# Reading a minibinder interface on methylated-DNA--protein-cysteine methyltransferase

The starting design is a 64-residue minibinder, with three strands and a helix, set against the DNA repair protein methylated-DNA--protein-cysteine methyltransferase.

Target sequence: MSTLHYDTFPSPIGALTVAADTTGVRHILFAQNRHDAPGRALWQHGPDAPLVQAAREQLLDYLYGGRRSFDLPLAPAGTPFQLQVWQTLARIPFGETWSYAQLAQAVGRPAASRAVGAANGRNPLPIVLPCHRVIGASGALTGFGGGLPTKQALLQLEGWSPQASARRVAAVVGEDLFAR

Starting binder: MFKGKLKVFKVIFYDKEGNQAPNRDQFIVARSEEELKEGLQLLVEYFKRKGYFEVELFEKEVLQ

In silico complex, binder last:
Amino acid sequence: MSTLHYDTFPSPIGALTVAADTTGVRHILFAQNRHDAPGRALWQHGPDAPLVQAAREQLLDYLYGGRRSFDLPLAPAGTPFQLQVWQTLARIPFGETWSYAQLAQAVGRPAASRAVGAANGRNPLPIVLPCHRVIGASGALTGFGGGLPTKQALLQLEGWSPQASARRVAAVVGEDLFAR
Amino acid sequence: MFKGKLKVFKVIFYDKEGNQAPNRDQFIVARSEEELKEGLQLLVEYFKRKGYFEVELFEKEVLQ
Repeated sequence: MSTLHYDTFPSPIGALTVAADTTGVRHILFAQNRHDAPGRALWQHGPDAPLVQAAREQLLDYLYGGRRSFDLPLAPAGTPFQLQVWQTLARIPFGETWSYAQLAQAVGRPAASRAVGAANGRNPLPIVLPCHRVIGASGALTGFGGGLPTKQALLQLEGWSPQASARRVAAVVGEDLFAR
Repeated sequence: MFKGKLKVFKVIFYDKEGNQAPNRDQFIVARSEEELKEGLQLLVEYFKRKGYFEVELFEKEVLQ
């Protein structure tokens, strides 16, 4: 009914897109997405629409380390089961992870881990509804619409500390990795 | 080189006395040198206003 307004903006994890109407935030998209948003061609660029602006500000504040939770009206569309799964994601605290079995139990469908995982992967509001906080029982990072590197980055910025190698690339502000 | 693949970078900020910023570690996801520079510029501008002028950048292994 209402026209969706969107903005696409740079962030530490690549370009993010938010889309909202007057009732709530409807979509959050990464630069590359496993599932595209239907009707995206109809969205109007509206960086100053109030909920677009609010979502952009809170997402960036989260990525910079200035917030751990979100205060946004949300209006995701989906089946009743999908909506139940997505609403349950909000219970997973910053810095914690659940298994898919734990999510299924919290949804009230303990025998439905695979269906819950499929719904988790179709979450239209990643980060804000924290689908990245759901991982395999072995620690596997499967099932994320923004790709595994993005899921890893989101978990690590929340304090998840896997054994992973790193190499130093640059050491000082005055040194430009991309010098002309 | 990136070759269109997403890479993960850890970023650590320090003040002039060498104290690490008290916030959690920062991360960049980028598929090109342009995206890496853009993400780093965003973080540098944010942290310099808080007194954190020096930075270390580490490329992280992407977990499977």

The binder's third strand pairs with a target strand around R167 to V172, and its tail continues past target S165 toward Q152 and W160. Its second strand and helix lie against target P12 and Y64, while its first strand reaches target P149 and A153.

All structures here, and all gains, losses and ties, are computed estimates rather than measurements. Each step makes several mutations in the parent, the best design so far. Mutations always refer to the binder, and target residues are labelled as such.

## The third strand and the tail

Step 1 makes V8->I, I28->M, L57->W and V62->H. In the parent, V8 rests on target P149 and A153, I28 grazes target P12, L57 pairs with target V169 and A170, and V62 touches target P149. Predicted affinity is far lower, and no reliable pose emerges. Crowding by the larger side chains is a plausible cause.

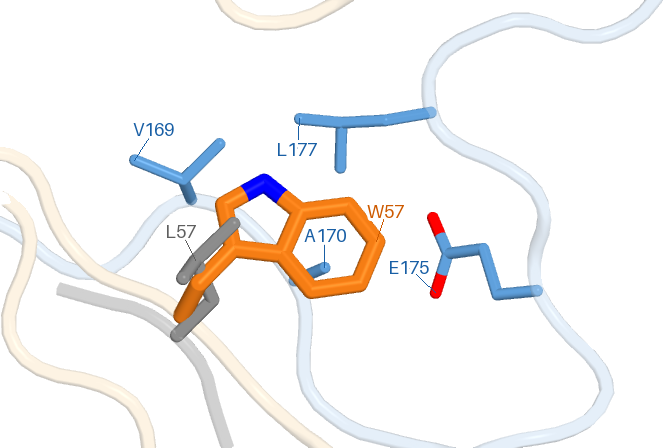
L57->W, overlaid on the parent's pose near target V169 and A170, with the old side chain gray, the new one orange and target residues blue. In every panel, a dashed line is a polar contact in that particular model; the discussion ignores those that don't recur across predictions.

Step 2 combines E33->D, K37->A, G39->I and L63->K. E33 has no stable contact, K37 touches target F178, and G39 brushes target S11 and P12. L63 nestles among target Q152, W160, P162 and A164. The variant has much lower predicted affinity. I39 gains target P12, but A37 loses its contact and K63 keeps only a backbone hydrogen bond to target Q152. A charged side chain probably suits this largely nonpolar pocket poorly.

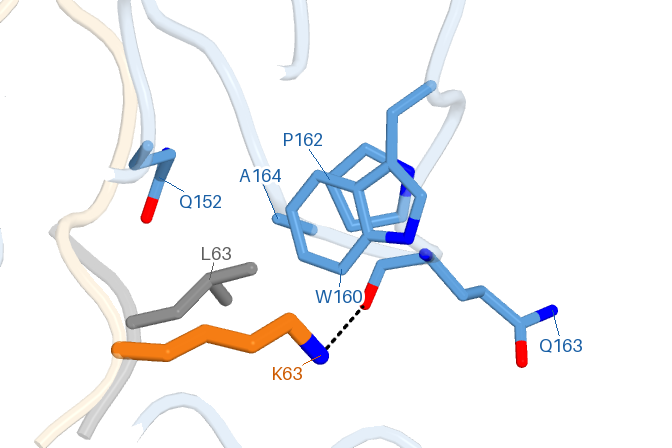
L63->K beside target Q152, W160, P162 and A164.

Step 3 tries F27->Q, E56->L and E59->S. F27 lies on target Q156 and L157, while E56 and E59 form salt bridges with target R168 and R167, respectively. Predicted affinity falls sharply. The binder adopts a different pose, with none of the new residues in steady contact. Removing an aromatic anchor along with both acids may leave too little to hold the original arrangement.

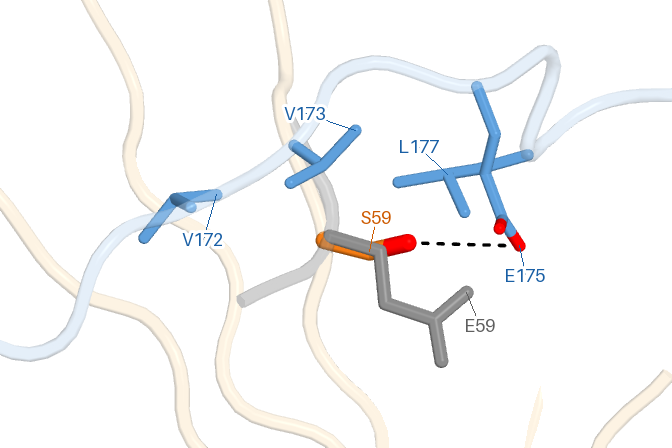
E59->S, with the old binder overlaid on the new pose, near target V172, V173, E175 and L177.

Step 4 introduces L36->F, L57->M and V62->A. L36 skims target F178, L57 pairs with the target strand and covers V169, and V62 meets target P149. This time predicted affinity is lower. F36 finds no partner, and A62 is apparently too short to reach target P149. M57 shifts its packing to target V172 and loses the backbone bond to A170, suggesting looser strand pairing.

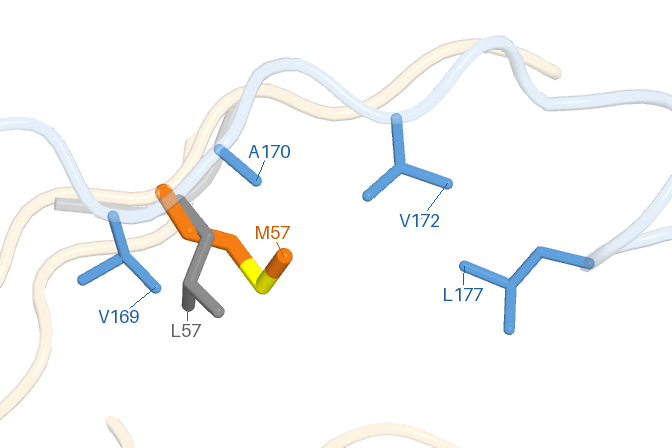
L57->M alongside target V169, A170 and V172.

In step 5, F27->H, L36->N, E59->F and L63->V replace residues that touch target L157, F178, R167 and W160, respectively, L36 only faintly. The result is far lower predicted affinity, with no dependable pose. Phenylalanine cannot form the salt bridge that E59 makes, but the other mutations may matter just as much.

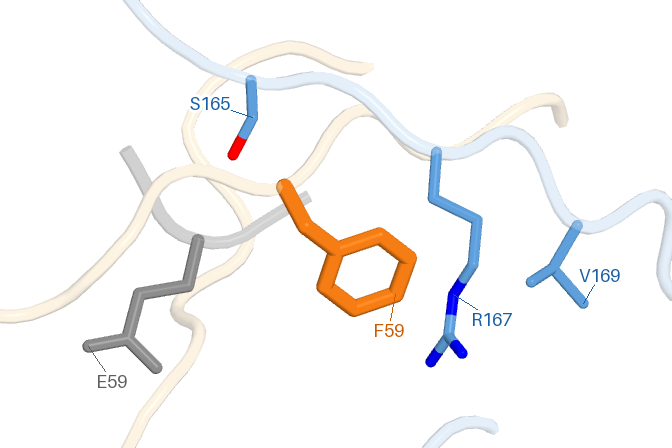
E59->F near target S165, R167 and V169.

## The loop around binder position 24

Step 6 makes R24->Q, L42->I and L43->I. R24 hydrogen-bonds to the backbone of target Y62 and L157 and lies against target G65 and F94, despite the like charge of target R68 nearby. L42 covers target P10 and S11, and L43 covers target P12 and Y64. Predicted affinity drops a long way. Both isoleucines retain these contacts, whereas Q24 has no lasting ones. The shorter side chain at 24 could be responsible, as could placing beta-branched residues in a helix.

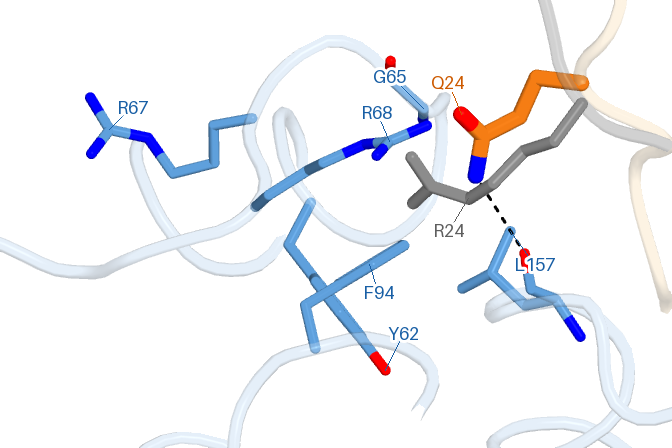
R24->Q near target Y62, G65, R68, F94 and L157.

Step 7 joins R24->L, E33->L and L63->V. R24 bonds to the target backbone, E33 is free, and L63 fills the pocket by target W160. Again, predicted affinity is much lower. L24 touches only target G65, L33 stays free, and V63 loses target W160. Valine keeps the nonpolar character of leucine but seems to lack its reach.

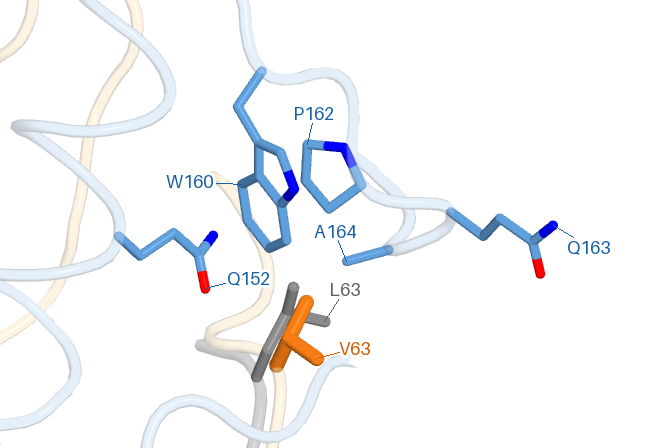
L63->V among target Q152, W160, P162 and A164.

Step 8 brings R24->W, V29->F, F58->E and E61->F. Besides the contacts of R24, the parent has V29 bonded to the backbone of target P12, F58 against target R167 and R168, and E61 hydrogen-bonded to target S165 and Q152. Predicted affinity is far below the parent's, and the pose is unresolved. New bulk and the loss of a polar side chain beside target S165 are both possible reasons.

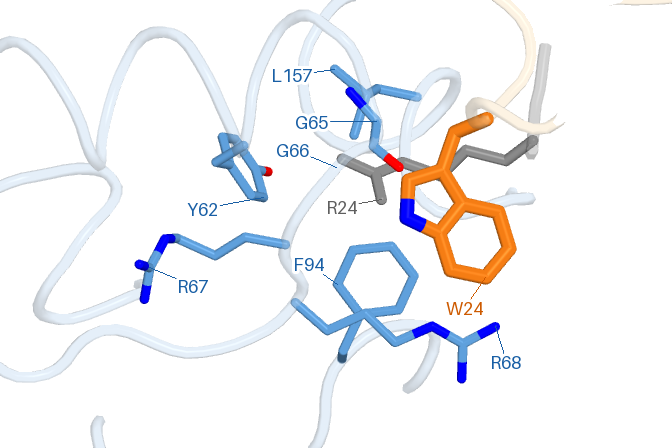
R24->W near target Y62, G65, R68 and F94.

Step 9 takes R24->W with K37->V and F58->M, altering residues that meet target G65, F178 and the R167 and R168 pair, respectively. A large fall in predicted affinity follows. W24 lies on target G65 and bonds to its backbone, but V37 and M58 make no steady contact. A flat ring at 58 may support the target's arginine side chains better than flexible methionine does.

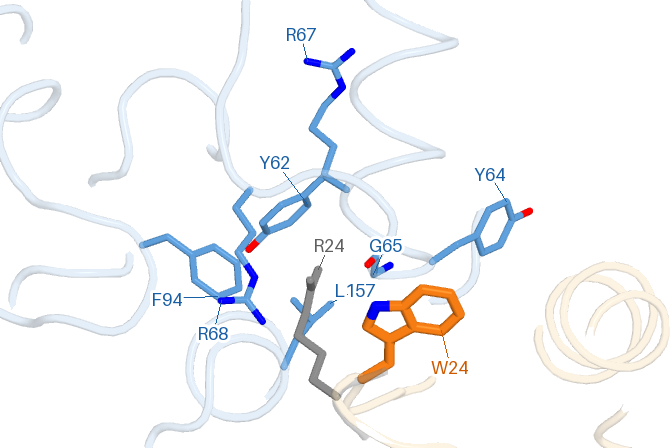
R24->W beside target Y64, G65, R68 and F94.

## The helix, the second strand and their neighbours

Step 10 consists of L36->I, K37->H and L63->Q. L36 and K37 lie by target F178, the former only just touching, and L63 occupies its pocket. Predicted affinity comes out lower. Both helix positions lose contact, and Q63 retains just the backbone bond to target Q152. As with lysine, a polar side chain here appears to forfeit the packing.

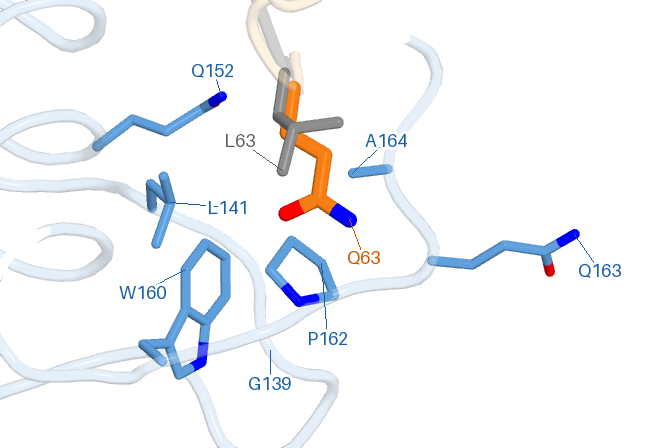
L63->Q near target Q152, W160, P162 and A164.

Step 11 makes L6->M, Q26->R, I28->V and V44->I. L6 touches target P149, Q26 lies on target Y64 and bonds to its backbone, I28 grazes target P12, and V44 has no stable partner. Predicted affinity is higher, and this variant becomes the parent. M6 and R26 preserve the old contacts, V28 settles onto target P12, and I44 brushes target G174. Binder V29 also gains target P149, while R24 lets go of target Y62 and L157. A snugger second strand may explain the gain, though no mutation is tested alone.

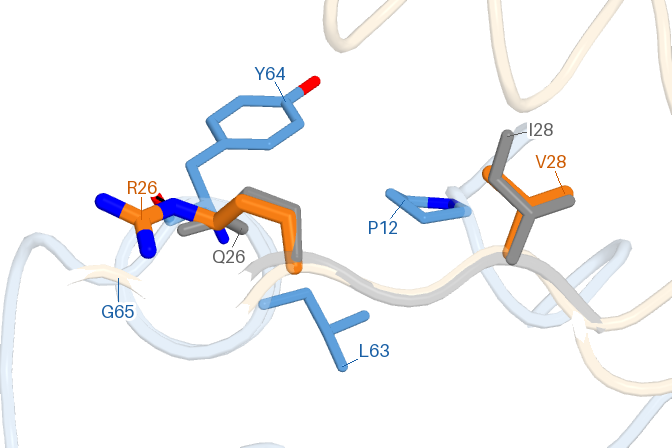
Q26->R and I28->V beside target P12, Y64 and G65.

Step 12 applies R26->Q, L36->F, Y46->F and V62->I. R26 and Y46 both meet target Y64, L36 now rests on target F178, and V62 on target P149. Against the new parent, predicted affinity is lower. Each replacement keeps its packing, but Q26 lacks the backbone hydrogen bond, and binder V28 and V29 lose target P12 and P149 packing, respectively. The second strand seems to loosen.

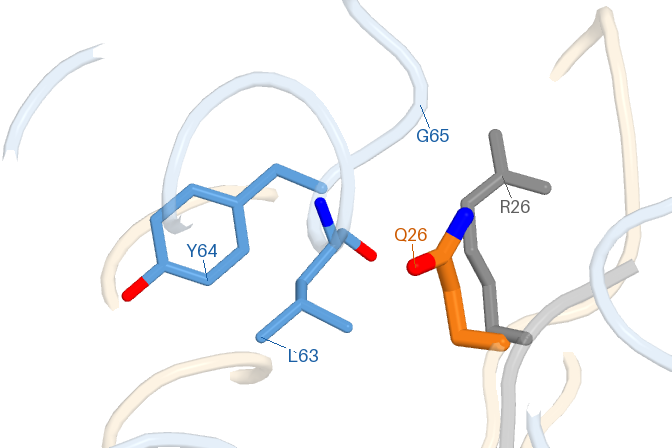
R26->Q next to target L63, Y64 and G65.

Step 13 groups N23->D, R26->Q, K37->E and E56->D. N23 is free, R26 engages target Y64, K37 touches target F178, and E56 pairs with target R168. Predicted affinity declines. D23 stays free, and E37 and D56 keep the old contacts. Q26 bonds to target Y64 but no longer lies against it. Taken with step 12, this hints that the longer arginine more readily does both jobs in this parent.

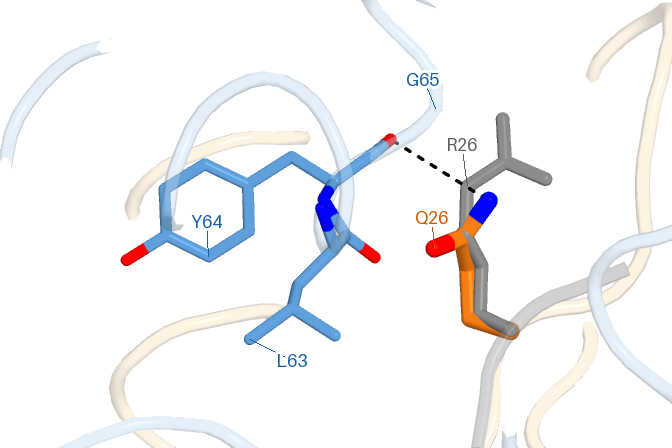
R26->Q with target L63, Y64 and G65.

Step 14 makes R26->D, L40->E, F58->Q and E61->N. The old residues meet, in order, target Y64, L177 and F178, R167 and R168, and S165 and Q152. The variant's predicted affinity is far lower, and it has no trustworthy pose. Several patches change together, and an acid at 40 would probably sit badly against nonpolar neighbours.

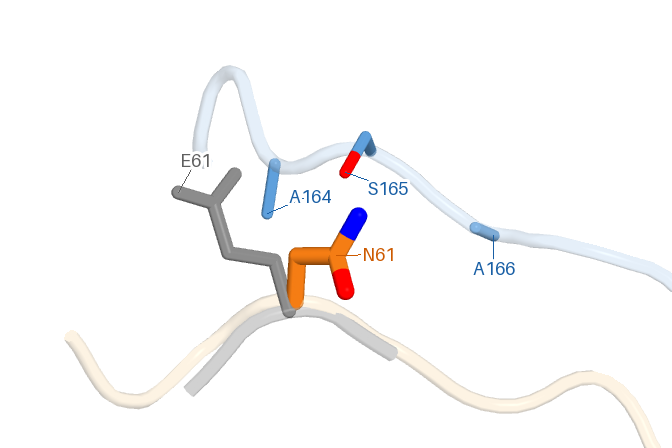
E61->N, overlaid on the parent's pose, near target A164, S165 and A166.

## The paired strands and the flanking loops

Step 15 tries R24->Y, R31->A, E59->R and L63->V. R24 has no steady contact in this parent, R31 touches target Q32, E59 forms its salt bridge with target R167, and L63 fills its pocket. Predicted affinity is much lower. Y24 gains target G65, R68 and F94, but A31 loses its partner and V63 misses target W160 and A164. R59 keeps the backbone pairing while placing a positive charge beside target R167, which likely turns attraction into repulsion.

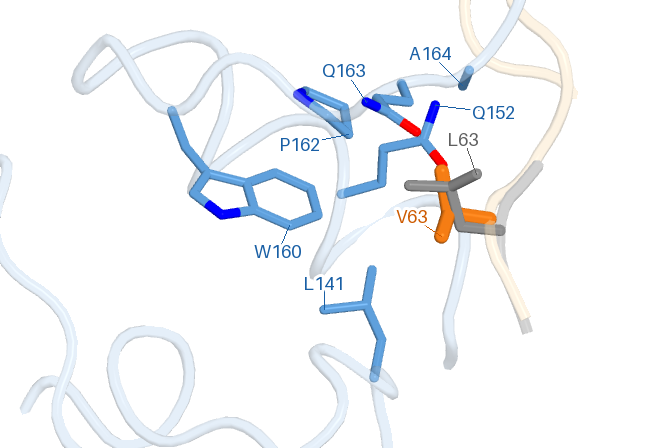
L63->V near target Q152, W160, P162 and A164.

Step 16 combines F9->M, R31->F, E54->Y and E56->D. These positions contact target V169, Q32, V173 and R168, respectively. Predicted affinity drops steeply, and no convincing pose is found. D56 keeps its salt bridge in step 13, so the shorter acid alone is an unlikely explanation, but the cause remains open.

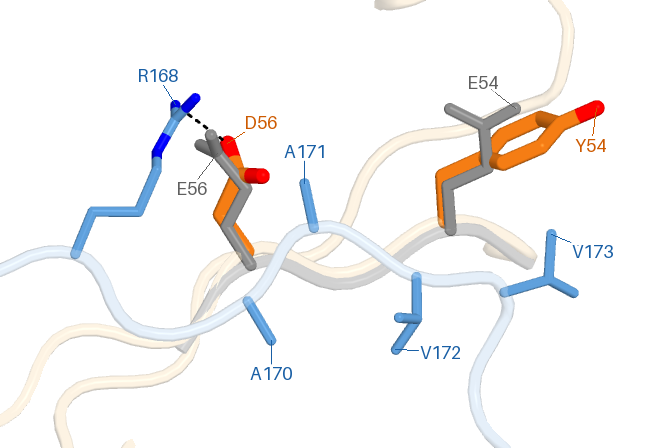
E56->D and E54->Y along target R168, A171, V172 and V173.

Step 17 makes K37->E, E54->R and K60->L. K37 touches target F178, E54 lies on target V173, and K60 only skims target Q152, Q156 and A164 to A166. Predicted affinity rises, so all three mutations pass into the parent. E37 has no steady contact, R54 stays on target V173, and L60 rests firmly on target A166. Trading a loosely held charge for nonpolar packing is a reasonable explanation, though the other mutations may contribute.

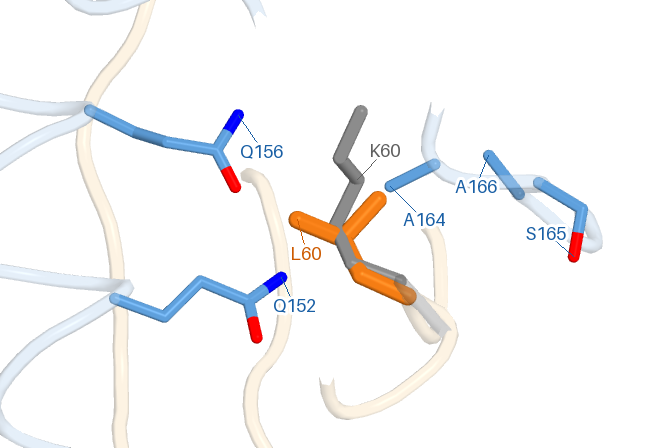
K60->L beside target Q152, Q156, S165 and A166.

Step 18 introduces K3->N, Q20->E and L40->A, at positions with no steady target contact in the current parent. Predicted affinity is essentially unchanged, and the parent is kept. N3 and E20 remain free, while A40 touches target F178. These peripheral changes seem to matter little.

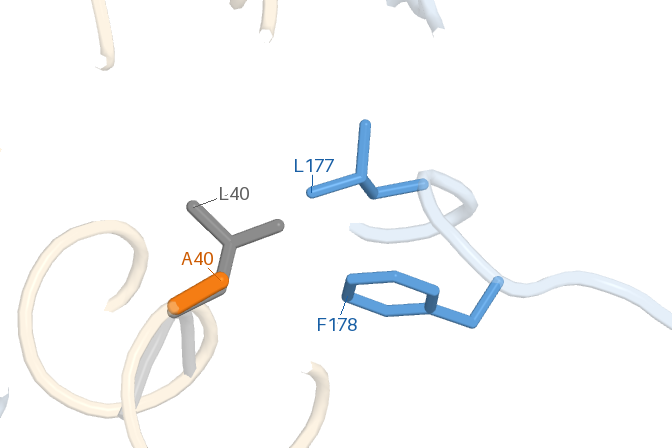
L40->A near target L177 and F178.

## What the target wants from a binder

The best design comes from step 17 and carries L6->M, Q26->R, I28->V, K37->E, V44->I, E54->R and K60->L. Its interface is confidently modelled, and its predicted affinity is far higher than that of the start.

Final binder: MFKGKMKVFKVIFYDKEGNQAPNRDRFVVARSEEELEEGLQLLIEYFKRKGYFRVELFELEVLQ

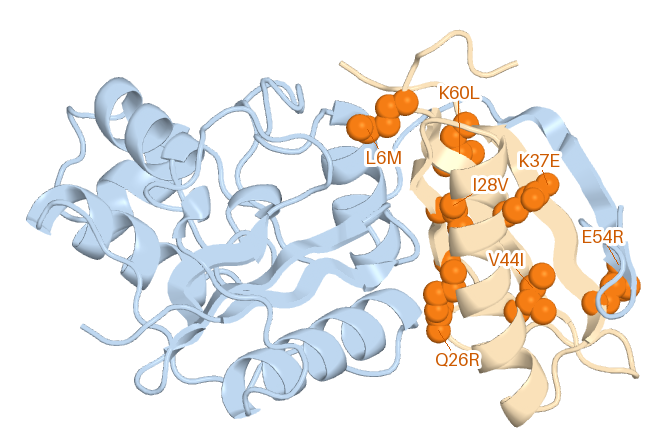
The final complex, with the target pale blue, the binder pale orange and side chains that differ from the start as orange spheres.

Because mutations always come in groups, each preference is an inference. The predictions favor a binder strand paired with the target from S165 to G174. Along it, they favor acids at binder positions 56 and 59 facing target R168 and R167, leucines at 57 and 60 against target V169 and A166, phenylalanine at 58 against the arginines, and glutamate at 61 beside target S165. In the tail, V62 covers target P149, and L63 reaches target W160 where shorter or polar residues do not.

On the other side of the interface, the predictions favor arginine at binder position 26 against target Y64, phenylalanine at 27 on target Q156 and L157, and compact valines at 28 and 29 by target P12. Binder L42, L43 and Y46 complete the cover around target Y64. R24 is worth keeping, since every variant replacing it has much lower predicted affinity, although its contacts fade in the better designs and do not explain this.

The predictions argue against a positive charge facing target R167, a polar or shortened side chain in the target W160 pocket, and several bulky replacements at once along the binder's strands.